A nanobody against a Dabb family protein: changes at the interface, mutant by mutant

The target is a Dabb family protein from Nocardia transvalensis; the sequence may be one domain of it.

Target sequence: MSTLRQVMLCTWKPGTTQEQIQLVGERLTPDAPVHPGDQKHRIRSRCPVSTPNRSGPRRHAPPPNYDFAIVQDFANQQSYLAYRDHPAHQAIAEECFLPILAQAATIQFQLE

Starting nanobody, the binder, numbered sequentially from its first residue: EVQLVESGGGLVQAGGSLRLSCVASGITVSKHVLAWYRQPPGNERDWVATIYKDKIAYADSVKGRFTVSRDNAKNTLYLQMNSLEPEDTATYYCWDERNRIWGQGTLVTVSS

Structure prediction before any mutation:
């Protein structure tokens, strides 16, 4: 069995408050395990790294940094699917995450 | 004040059935993520089932034998346990995700 890692990078809608962002992090890490499978959650707000500030004509500018990162490790694909479809995950998505989400980018890959 | 009170535990023979109740006050059960957990003697609490709106997820060990339901008029969550096995012996707890509140628990003992 190999560990499945998901990395989700997010940007927030204009006007999003720190309290709203903090609530996402808090609900993703509850006091008791509400999601099946072996899950590690690493939740990080953006690092204060220089934003791309190029308004040049033909040169490539690096994209702006994302605002938030969620890194999750699952024991296998079945554990990921159980998490994805879990009522508690859906509640977080509906109530506090999706209302403030502007963009998301996700990648999954196996470790080992 | 948020309060969850479990009841309905007791001694039952293997193969038998019990229905547990969790009466909630200070929250509306139809609007919260609610869960059942159990703690076998000398062990950690294990997740049993979670309900949010019309969606329910169960631990693999109880699928097909346990059913979660709720009565919104009585503000009560239920756990119907059928085909009980000695391994189901535990103190059963109801949990509210939003407030991170546990009930006091109700003991279920399944004898051979």
């Amino acid at each position: 069995m190999s560990t499945l890692r998901q990395v989700m990078l997010c940007t927030w809608k204009p006007g999003t408050t720190q309290e709203q962002i903090q609530l996402v992090g808090e609900r993703l890490t509850p006091d008791a395990p509400v999601h099946p499978g072996d899950q590690k959650h690493r939740i990080r707000s953006r690092c204060p790294v220089s934003t791309p500030n190029r308004s040049g004509p033909r040169r490539h500018a690096p994209p702006p940094n994302y605002d938030f990162a969620i890194v999750q490790d699952f024991a296998n694909q079945q554990s990921y699917l159980a998490y994805r479809d879990h009522p508690a995950h859906q509640a977080i998505a509906e109530e506090c995450f999706l209302p403030i989400l502007a963009q998301a980018a996700t990648i999954q890959f196996q470790l080992e | 004040e948020v309060q969850l009170v479990e009841s309905g535990g007791g001694l039952v023979q293997a193969g038998g059935s019990l229905r547990l109740s969790c009466v909630a006050s200070g929250i509306t059960v139809s609007k919260h993520v609610l869960a059942w957990y159990r703690q076998p003697p000398g062990n950690e609490r294990d997740w049993v089932a979670t309900i949010y709106k019309d969606k329910i997820a169960y631990a693999d060990s109880v699928k097909g034998r346990f059913t979660v339901s709720r009565d919104n008029a009585k503000n009560t969550l239920y756990l119907q346990m059928n085909s009980l096995e000695p391994e189901d012996t535990a103190t059963y707890y109801c949990w509210d995700e939003r407030n991170r509140i546990w009930g006091q628990g109700t003991l279920v003992t399944v004898s051979s």

Every structure and every binding outcome below was computed by a model, not measured, and whether any of these designs really binds is unknown.

Mutant 1. The starting design was the baseline, and the change was K55->N in CDR2 of the binder. K55 lay against the target's P87 and Q90 and hydrogen-bonded to Q90. Annotation: K55->N in the binder, predicted to strengthen binding to the target. N55 kept P87 and the Q90 hydrogen bond and added one to the backbone of the target's D85, while the binder's Y52 now also met Q90. A short polar amide probably suits this mix of polar groups. This mutant became the baseline.

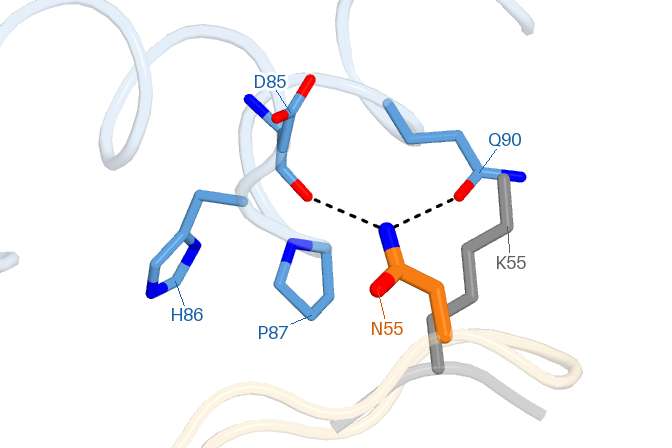
Close-up of K55->N with target residues D85, H86, P87 and Q90; the old side chain is gray, the new one orange and the target's residues blue. Throughout, dashed lines are the polar contacts of just the one model drawn; some don't hold up in repeat predictions, and the text doesn't count them.

Mutant 2. The change was Y52->E, also in CDR2. Y52 sat against the target's P87, Q90, A91 and E95 and hydrogen-bonded to E94 and E95. Honestly, the Y52->E mutant looks like a large step backward, as predicted. The model no longer placed the binder with confidence, so there are no new contacts to read. The likely reason is charge: a glutamate here would face two target glutamates. The baseline was unchanged.

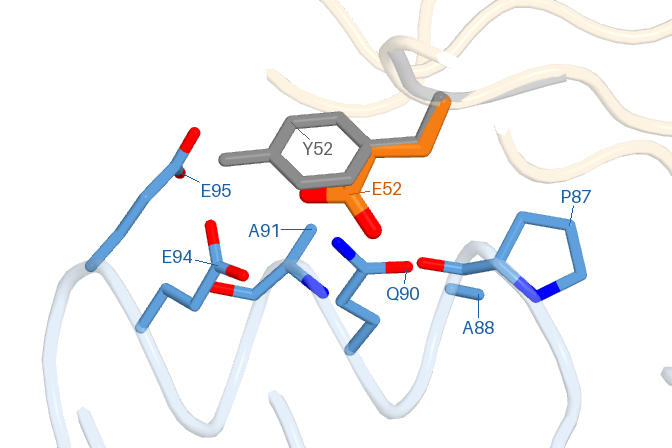
Close-up of Y52->E, laid onto the earlier design's pose, with target residues P87, A88, Q90, A91, E94 and E95.

Mutant 3. Three CDR2 changes came together: Y52->N, I56->V and A57->L. Y52 had the contacts just described, I56 only grazed the target's P87, and A57 rested on P87. With Y52->N, I56->V and A57->L, the predicted affinity of the binder for the target falls sharply. Again no reliable placement emerged. Asparagine lacks tyrosine's aromatic ring, which may matter, but the trio doesn't show which change did the harm. The baseline stood.

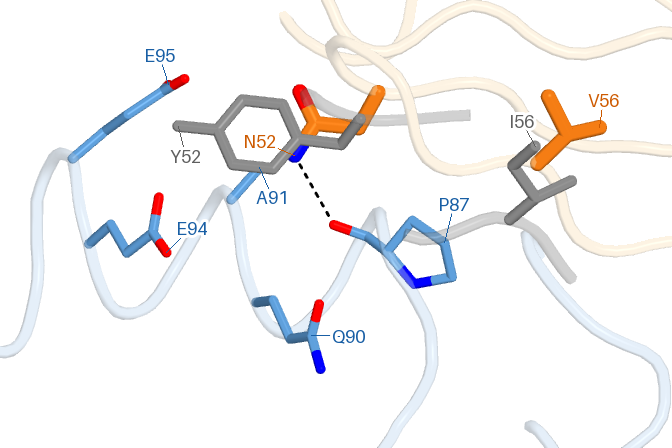
Close-up of Y52->N and I56->V with target residues P87, Q90, A91, E94 and E95.

Mutant 4. The change was R100->Q in CDR3. In the baseline, R100 formed a salt bridge with the target's D31. Here's the takeaway for R100->Q: predicted binding holds steady. Q100 hydrogen-bonded to the backbone of D31 and rested on the target's P30. Those contacts plausibly made up for the lost charge pair. With no clear gain, the baseline kept R100.

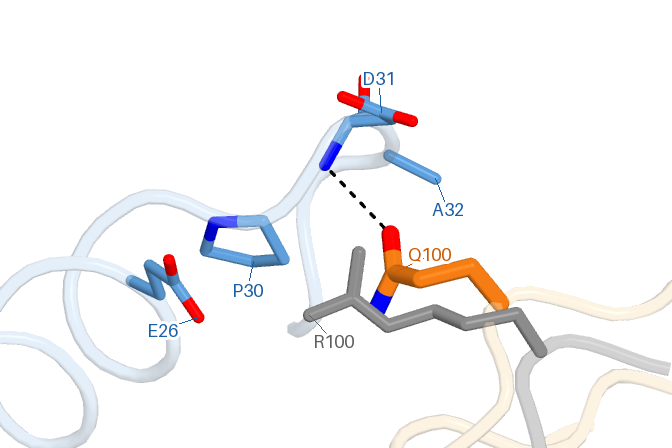
Close-up of R100->Q with target residues E26, P30, D31 and A32.

Mutant 5. This one combined V33->A in CDR1 with N99->S and R100->Q in CDR3. V33 sat against the target's A88, N99 had no steady contact with the target, and R100 paired with D31. Annotation: V33->A, N99->S and R100->Q in the binder, predicted to strengthen binding to the target. A33 made only light contact with P87, A88 and A91, and S99 still touched nothing steadily. Q100 hydrogen-bonded to the backbone of the target's E26 and rested on P30. The binder's W95 now reached P30 too, and its E97 met I92, though it also came near the like-charged E95. Since R100->Q alone had made no predicted difference, the gain probably depends on V33->A, N99->S or the combination; the contacts don't settle which. All three changes entered the baseline.

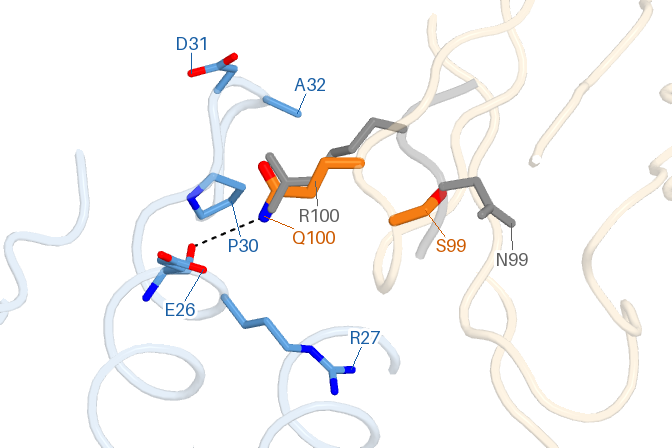
Close-up of R100->Q and N99->S with target residues E26, R27, P30, D31 and A32.

Mutant 6. The change was W95->S in CDR3. W95 lay against the target's P30 and A32. Honestly, the W95->S mutant looks like a step backward in the prediction. S95 had no steady contact with the target. Elsewhere, the binder's Y37 lost A32, Y52 lost its hydrogen bond to E95 while meeting E94, and E97 lost its salt bridge with R27. Serine is probably too small and polar to replace a broad aromatic ring beside proline and alanine. The baseline kept W95.

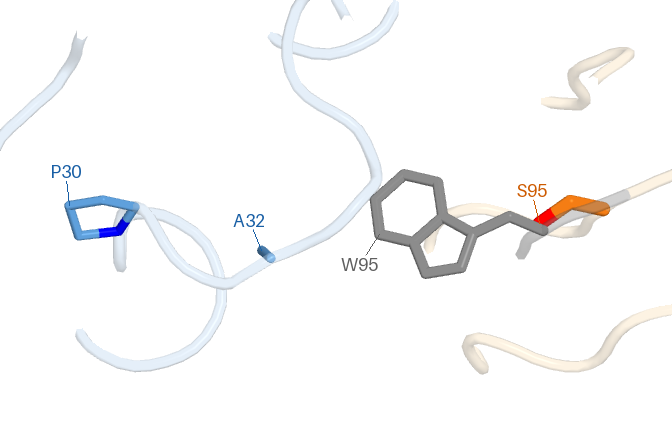
Close-up of W95->S with target residues P30 and A32.

Mutant 7. Three changes came together: T50->S and Y52->D in CDR2, and W95->L in CDR3. T50 rested on the target's H86 and P87, Y52 covered P87, Q90, A91 and E95 with hydrogen bonds to E94 and E95, and W95 lay on P30 and A32. With T50->S, Y52->D and W95->L, the predicted affinity of the binder for the target falls a long way. The model lost confidence in how the two proteins fit together. Aspartate near E94 and E95 would be expected to repel them, but the changes weren't separated. The baseline was unchanged.

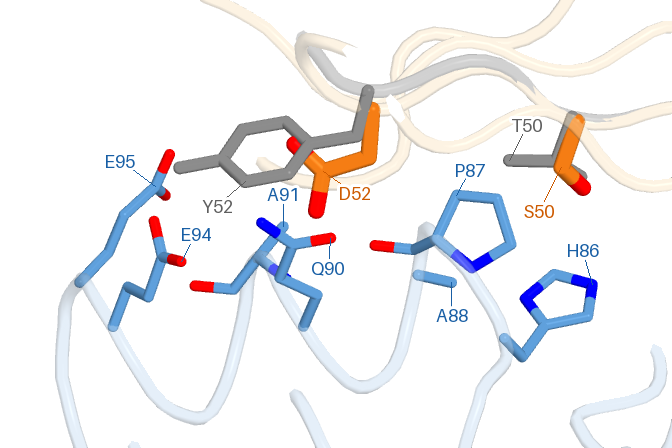
Close-up of Y52->D and T50->S, laid onto the earlier design's pose, with target residues H86, P87, A88, Q90, A91, E94 and E95.

Mutant 8. The change was R98->Y in CDR3. R98 formed a salt bridge with the target's E95 and lay along R27, despite the like charge there. Here's the takeaway for R98->Y: predicted binding deteriorates. Y98 still lay against R27, and the binder's H32 picked up a hydrogen bond to E95. Tyrosine has no positive charge to pair with E95, which probably cost more than the new bond returned. R98 stayed in the baseline.

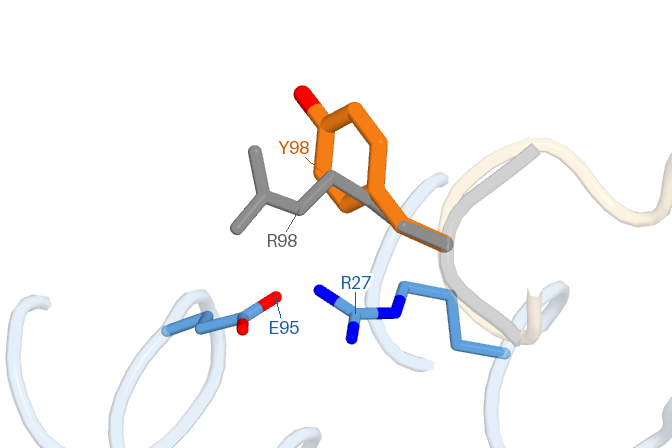
Close-up of R98->Y with target residues R27 and E95.

Mutant 9. The change was Q100->R in CDR3, restoring the starting residue. Q100 hydrogen-bonded to the backbone of the target's E26 and rested on P30. Annotation: Q100->R in the binder, predicted to leave binding to the target as is. R100 hydrogen-bonded to the backbones of E26 and T29 and lay against P30 and D31. Meanwhile W95 lost P30, R98 lost its packing on R27, and W47 gained a hydrogen bond to the backbone of V34. The gains and losses may simply have balanced. The baseline kept Q100.

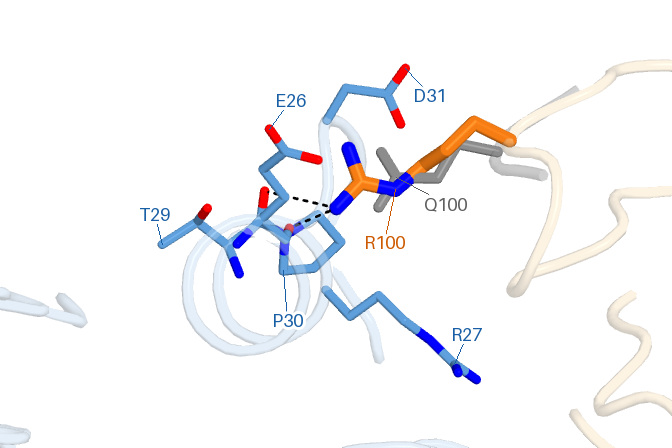
Close-up of Q100->R with target residues E26, R27, T29, P30 and D31.

Mutant 10. The changes were I51->V and Y52->F in CDR2 and R98->D in CDR3. I51 only brushed the target's P87, Y52 had its usual contacts with the P87 to E95 stretch, and R98 paired with E95. Honestly, the I51->V, Y52->F and R98->D mutant looks like a large step backward, by prediction. No trustworthy arrangement came out. Aspartate at 98 would set a negative charge near E95, and phenylalanine lacks the hydroxyl of tyrosine; either could contribute, and neither was isolated. The baseline stood.

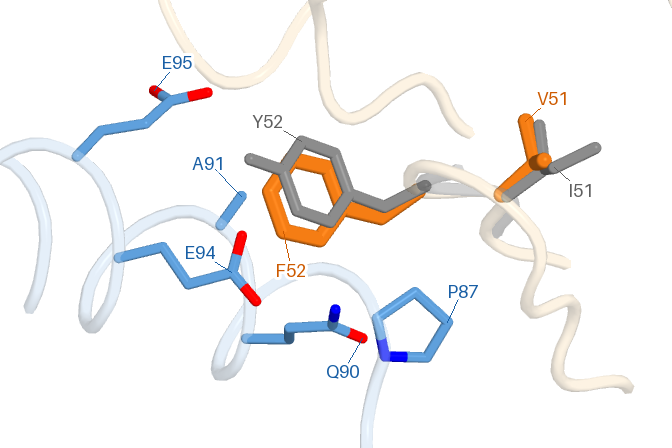
Close-up of Y52->F and I51->V, laid onto the earlier design's pose, with target residues P87, Q90, A91, E94 and E95.

Mutant 11. The changes were I56->R in CDR2, with R98->K and Q100->H in CDR3. I56 grazed the target's P87, R98 paired with E95 and lay along R27, and Q100 bonded to the backbone of E26 and rested on P30. With I56->R, R98->K and Q100->H, the predicted affinity of the binder for the target falls. R56 still only grazed P87. K98 kept the E95 salt bridge but not its packing on R27, and H100 kept P30 but not the E26 hydrogen bond. Those lost contacts may explain the drop, though not which change mattered most. The baseline was unchanged.

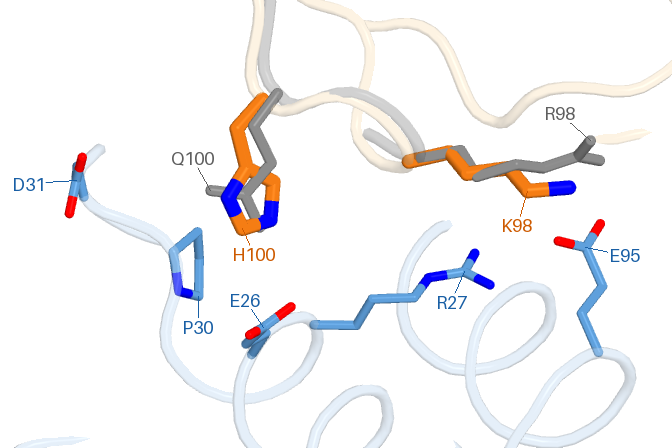
Close-up of Q100->H and R98->K with target residues E26, R27, P30, D31 and E95.

Mutant 12. Three CDR2 changes came together: I51->D, Y52->V and N55->Y. I51 brushed the target's P87, Y52 held E94 and E95 by hydrogen bonds, and N55 bonded to Q90 and the backbone of D85 while touching P87. Here's the takeaway for I51->D, Y52->V and N55->Y: predicted binding deteriorates badly. The complex could not be modelled with confidence. Valine's side chain cannot form tyrosine's hydrogen bonds, a plausible part of the loss, but the blame can't be divided. The baseline stood.

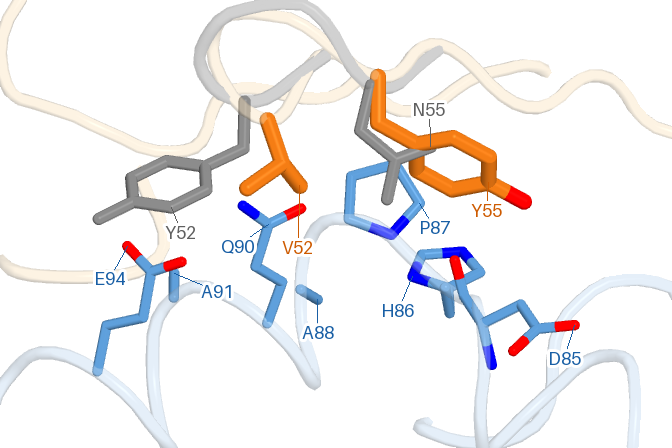
Close-up of Y52->V and N55->Y, laid onto the earlier design's pose, with target residues D85, H86, P87, A88, Q90, A91 and E94.

Mutant 13. The change was K53->Y in CDR2. K53 formed a salt bridge with the target's E94. Annotation: K53->Y in the binder, predicted to weaken binding to the target. Y53 made no steady contact with the target. An uncharged tyrosine cannot replace lysine's charge pairing with glutamate, which is the likely reason. K53 stayed in the baseline.

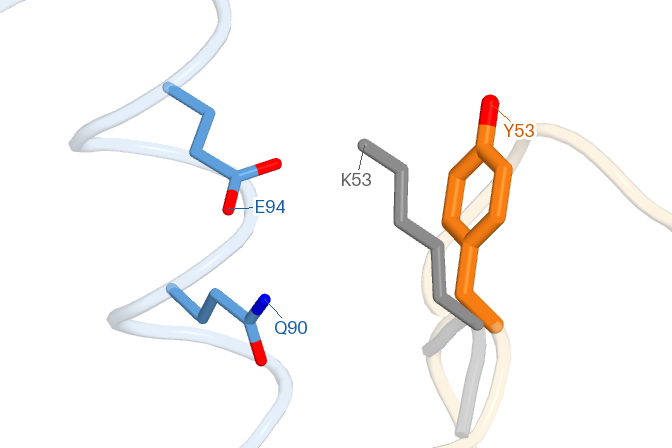
Close-up of K53->Y with target residues Q90 and E94.

Mutant 14. The change was I56->V in CDR2. I56 only grazed the target's P87. Honestly, the I56->V mutant looks like a wash in the prediction. V56 grazed P87 in the same way, as might be expected from two similar greasy side chains at the edge of the contact. The baseline kept I56.

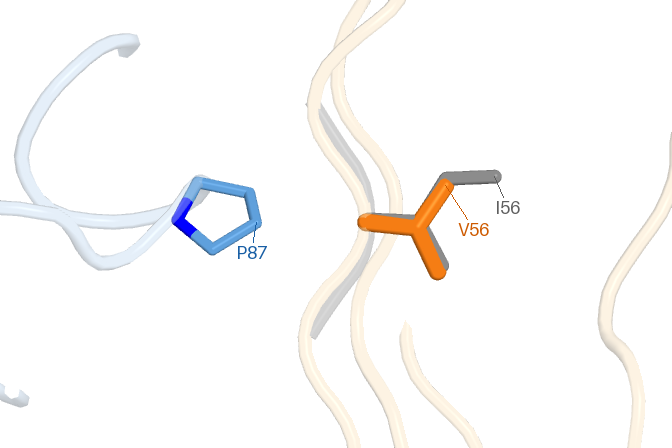
Close-up of I56->V with target residue P87.

Mutant 15. Three CDR2 changes came together: T50->E, I51->M and Y52->R. T50 rested on the target's H86 and P87, I51 brushed P87, and Y52 spanned P87, Q90, A91 and E95 with hydrogen bonds to E94 and E95. With T50->E, I51->M and Y52->R, the predicted affinity of the binder for the target drops steeply. Once more the model gave no dependable placement. Arginine's charge might have been expected to suit E94 and E95, so charge alone doesn't explain the result, and the three changes weren't separated. The baseline was unchanged.

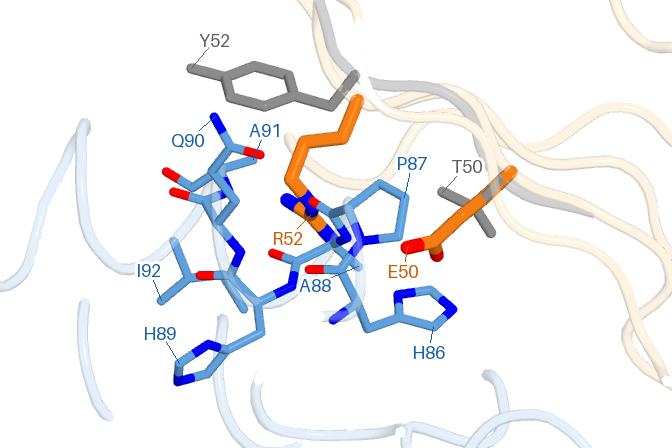
Close-up of Y52->R and T50->E, laid onto the earlier design's pose, with target residues H86, P87, A88, H89, Q90, A91 and I92.

Mutant 16. The change was R98->F in CDR3. R98 paired with the target's E95 and lay along R27. Here's the takeaway for R98->F: predicted binding deteriorates greatly. F98 sat against A91 and E95, and its own backbone hydrogen-bonded to R27. Y52 gained contact with E94, but W95 lost P30 and E97 lost its salt bridge with R27. Phenylalanine can't pair with E95, and losing a second charge pair probably deepened the fall. R98 stayed in the baseline.

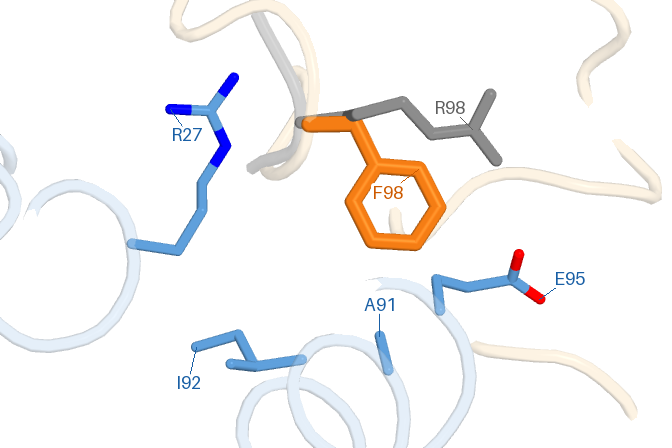
Close-up of R98->F with target residues R27, A91, I92 and E95.

Mutant 17. The changes were T28->I in CDR1, N55->K in CDR2 and Q100->R in CDR3. T28 had no steady contact with the target, N55 bonded to Q90 and the backbone of D85 while touching P87, and Q100 bonded to the backbone of E26 and rested on P30. Annotation: T28->I, N55->K and Q100->R in the binder, predicted to weaken binding to the target. I28 still touched nothing steadily. K55 kept P87 and Q90 but lost the D85 bond, while R100 gained a salt bridge with D31 and a bond to the backbone of T29. Since Q100->R alone had been neutral, the lost D85 bond is a plausible cause, though T28->I wasn't tested alone. The baseline stood.

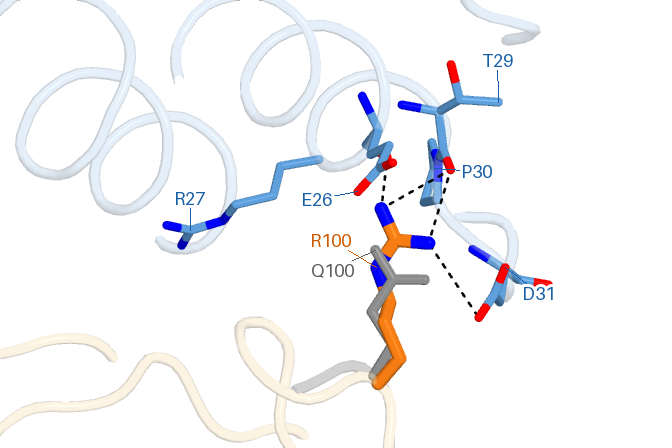
Close-up of Q100->R with target residues E26, R27, T29, P30 and D31.

The overall best was therefore mutant 5, which carries K55->N, V33->A, N99->S and R100->Q and is predicted to bind far better than the starting design.

Final design: EVQLVESGGGLVQAGGSLRLSCVASGITVSKHALAWYRQPPGNERDWVATIYKDNIAYADSVKGRFTVSRDNAKNTLYLQMNSLEPEDTATYYCWDERSQIWGQGTLVTVSS

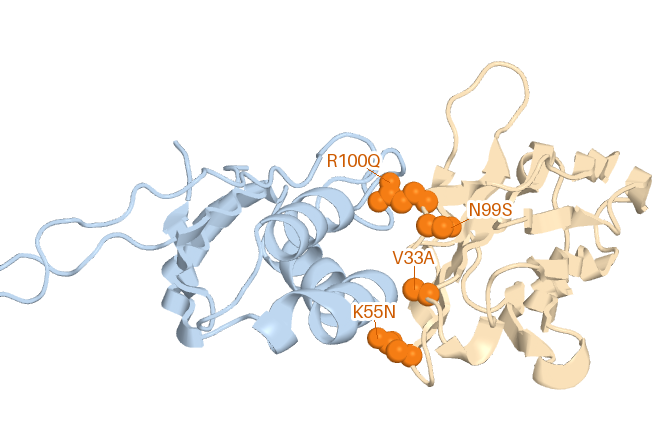
The whole final complex, with the target pale blue, the binder pale orange and the side chains that differ from the start shown as orange spheres.

What this target wants from a binder, as far as the predictions favor anything, is a tyrosine at 52, lying along P87, Q90 and A91 and hydrogen-bonding to E94 and E95. Every mutant that changed it was predicted to be far worse, though only glutamate was tried there alone. Around it, the target's acidic residues favor positive charge: K53 for E94 and R98 for E95. Tyrosine at either position, or phenylalanine at 98, was predicted to cost binding. At 55, a small polar asparagine was favored over lysine. At 95, a broad aromatic tryptophan suits P30 and A32, and serine does not. Position 100 is more tolerant: glutamine and arginine came out level, while histidine appeared only within a weaker group. Position 56 accepts isoleucine or valine. The benefit of A33 and S99 remains unassigned, so they are best kept together. Above all, the predictions favor avoiding negative charge near E94 and E95 and leaving Y52 alone.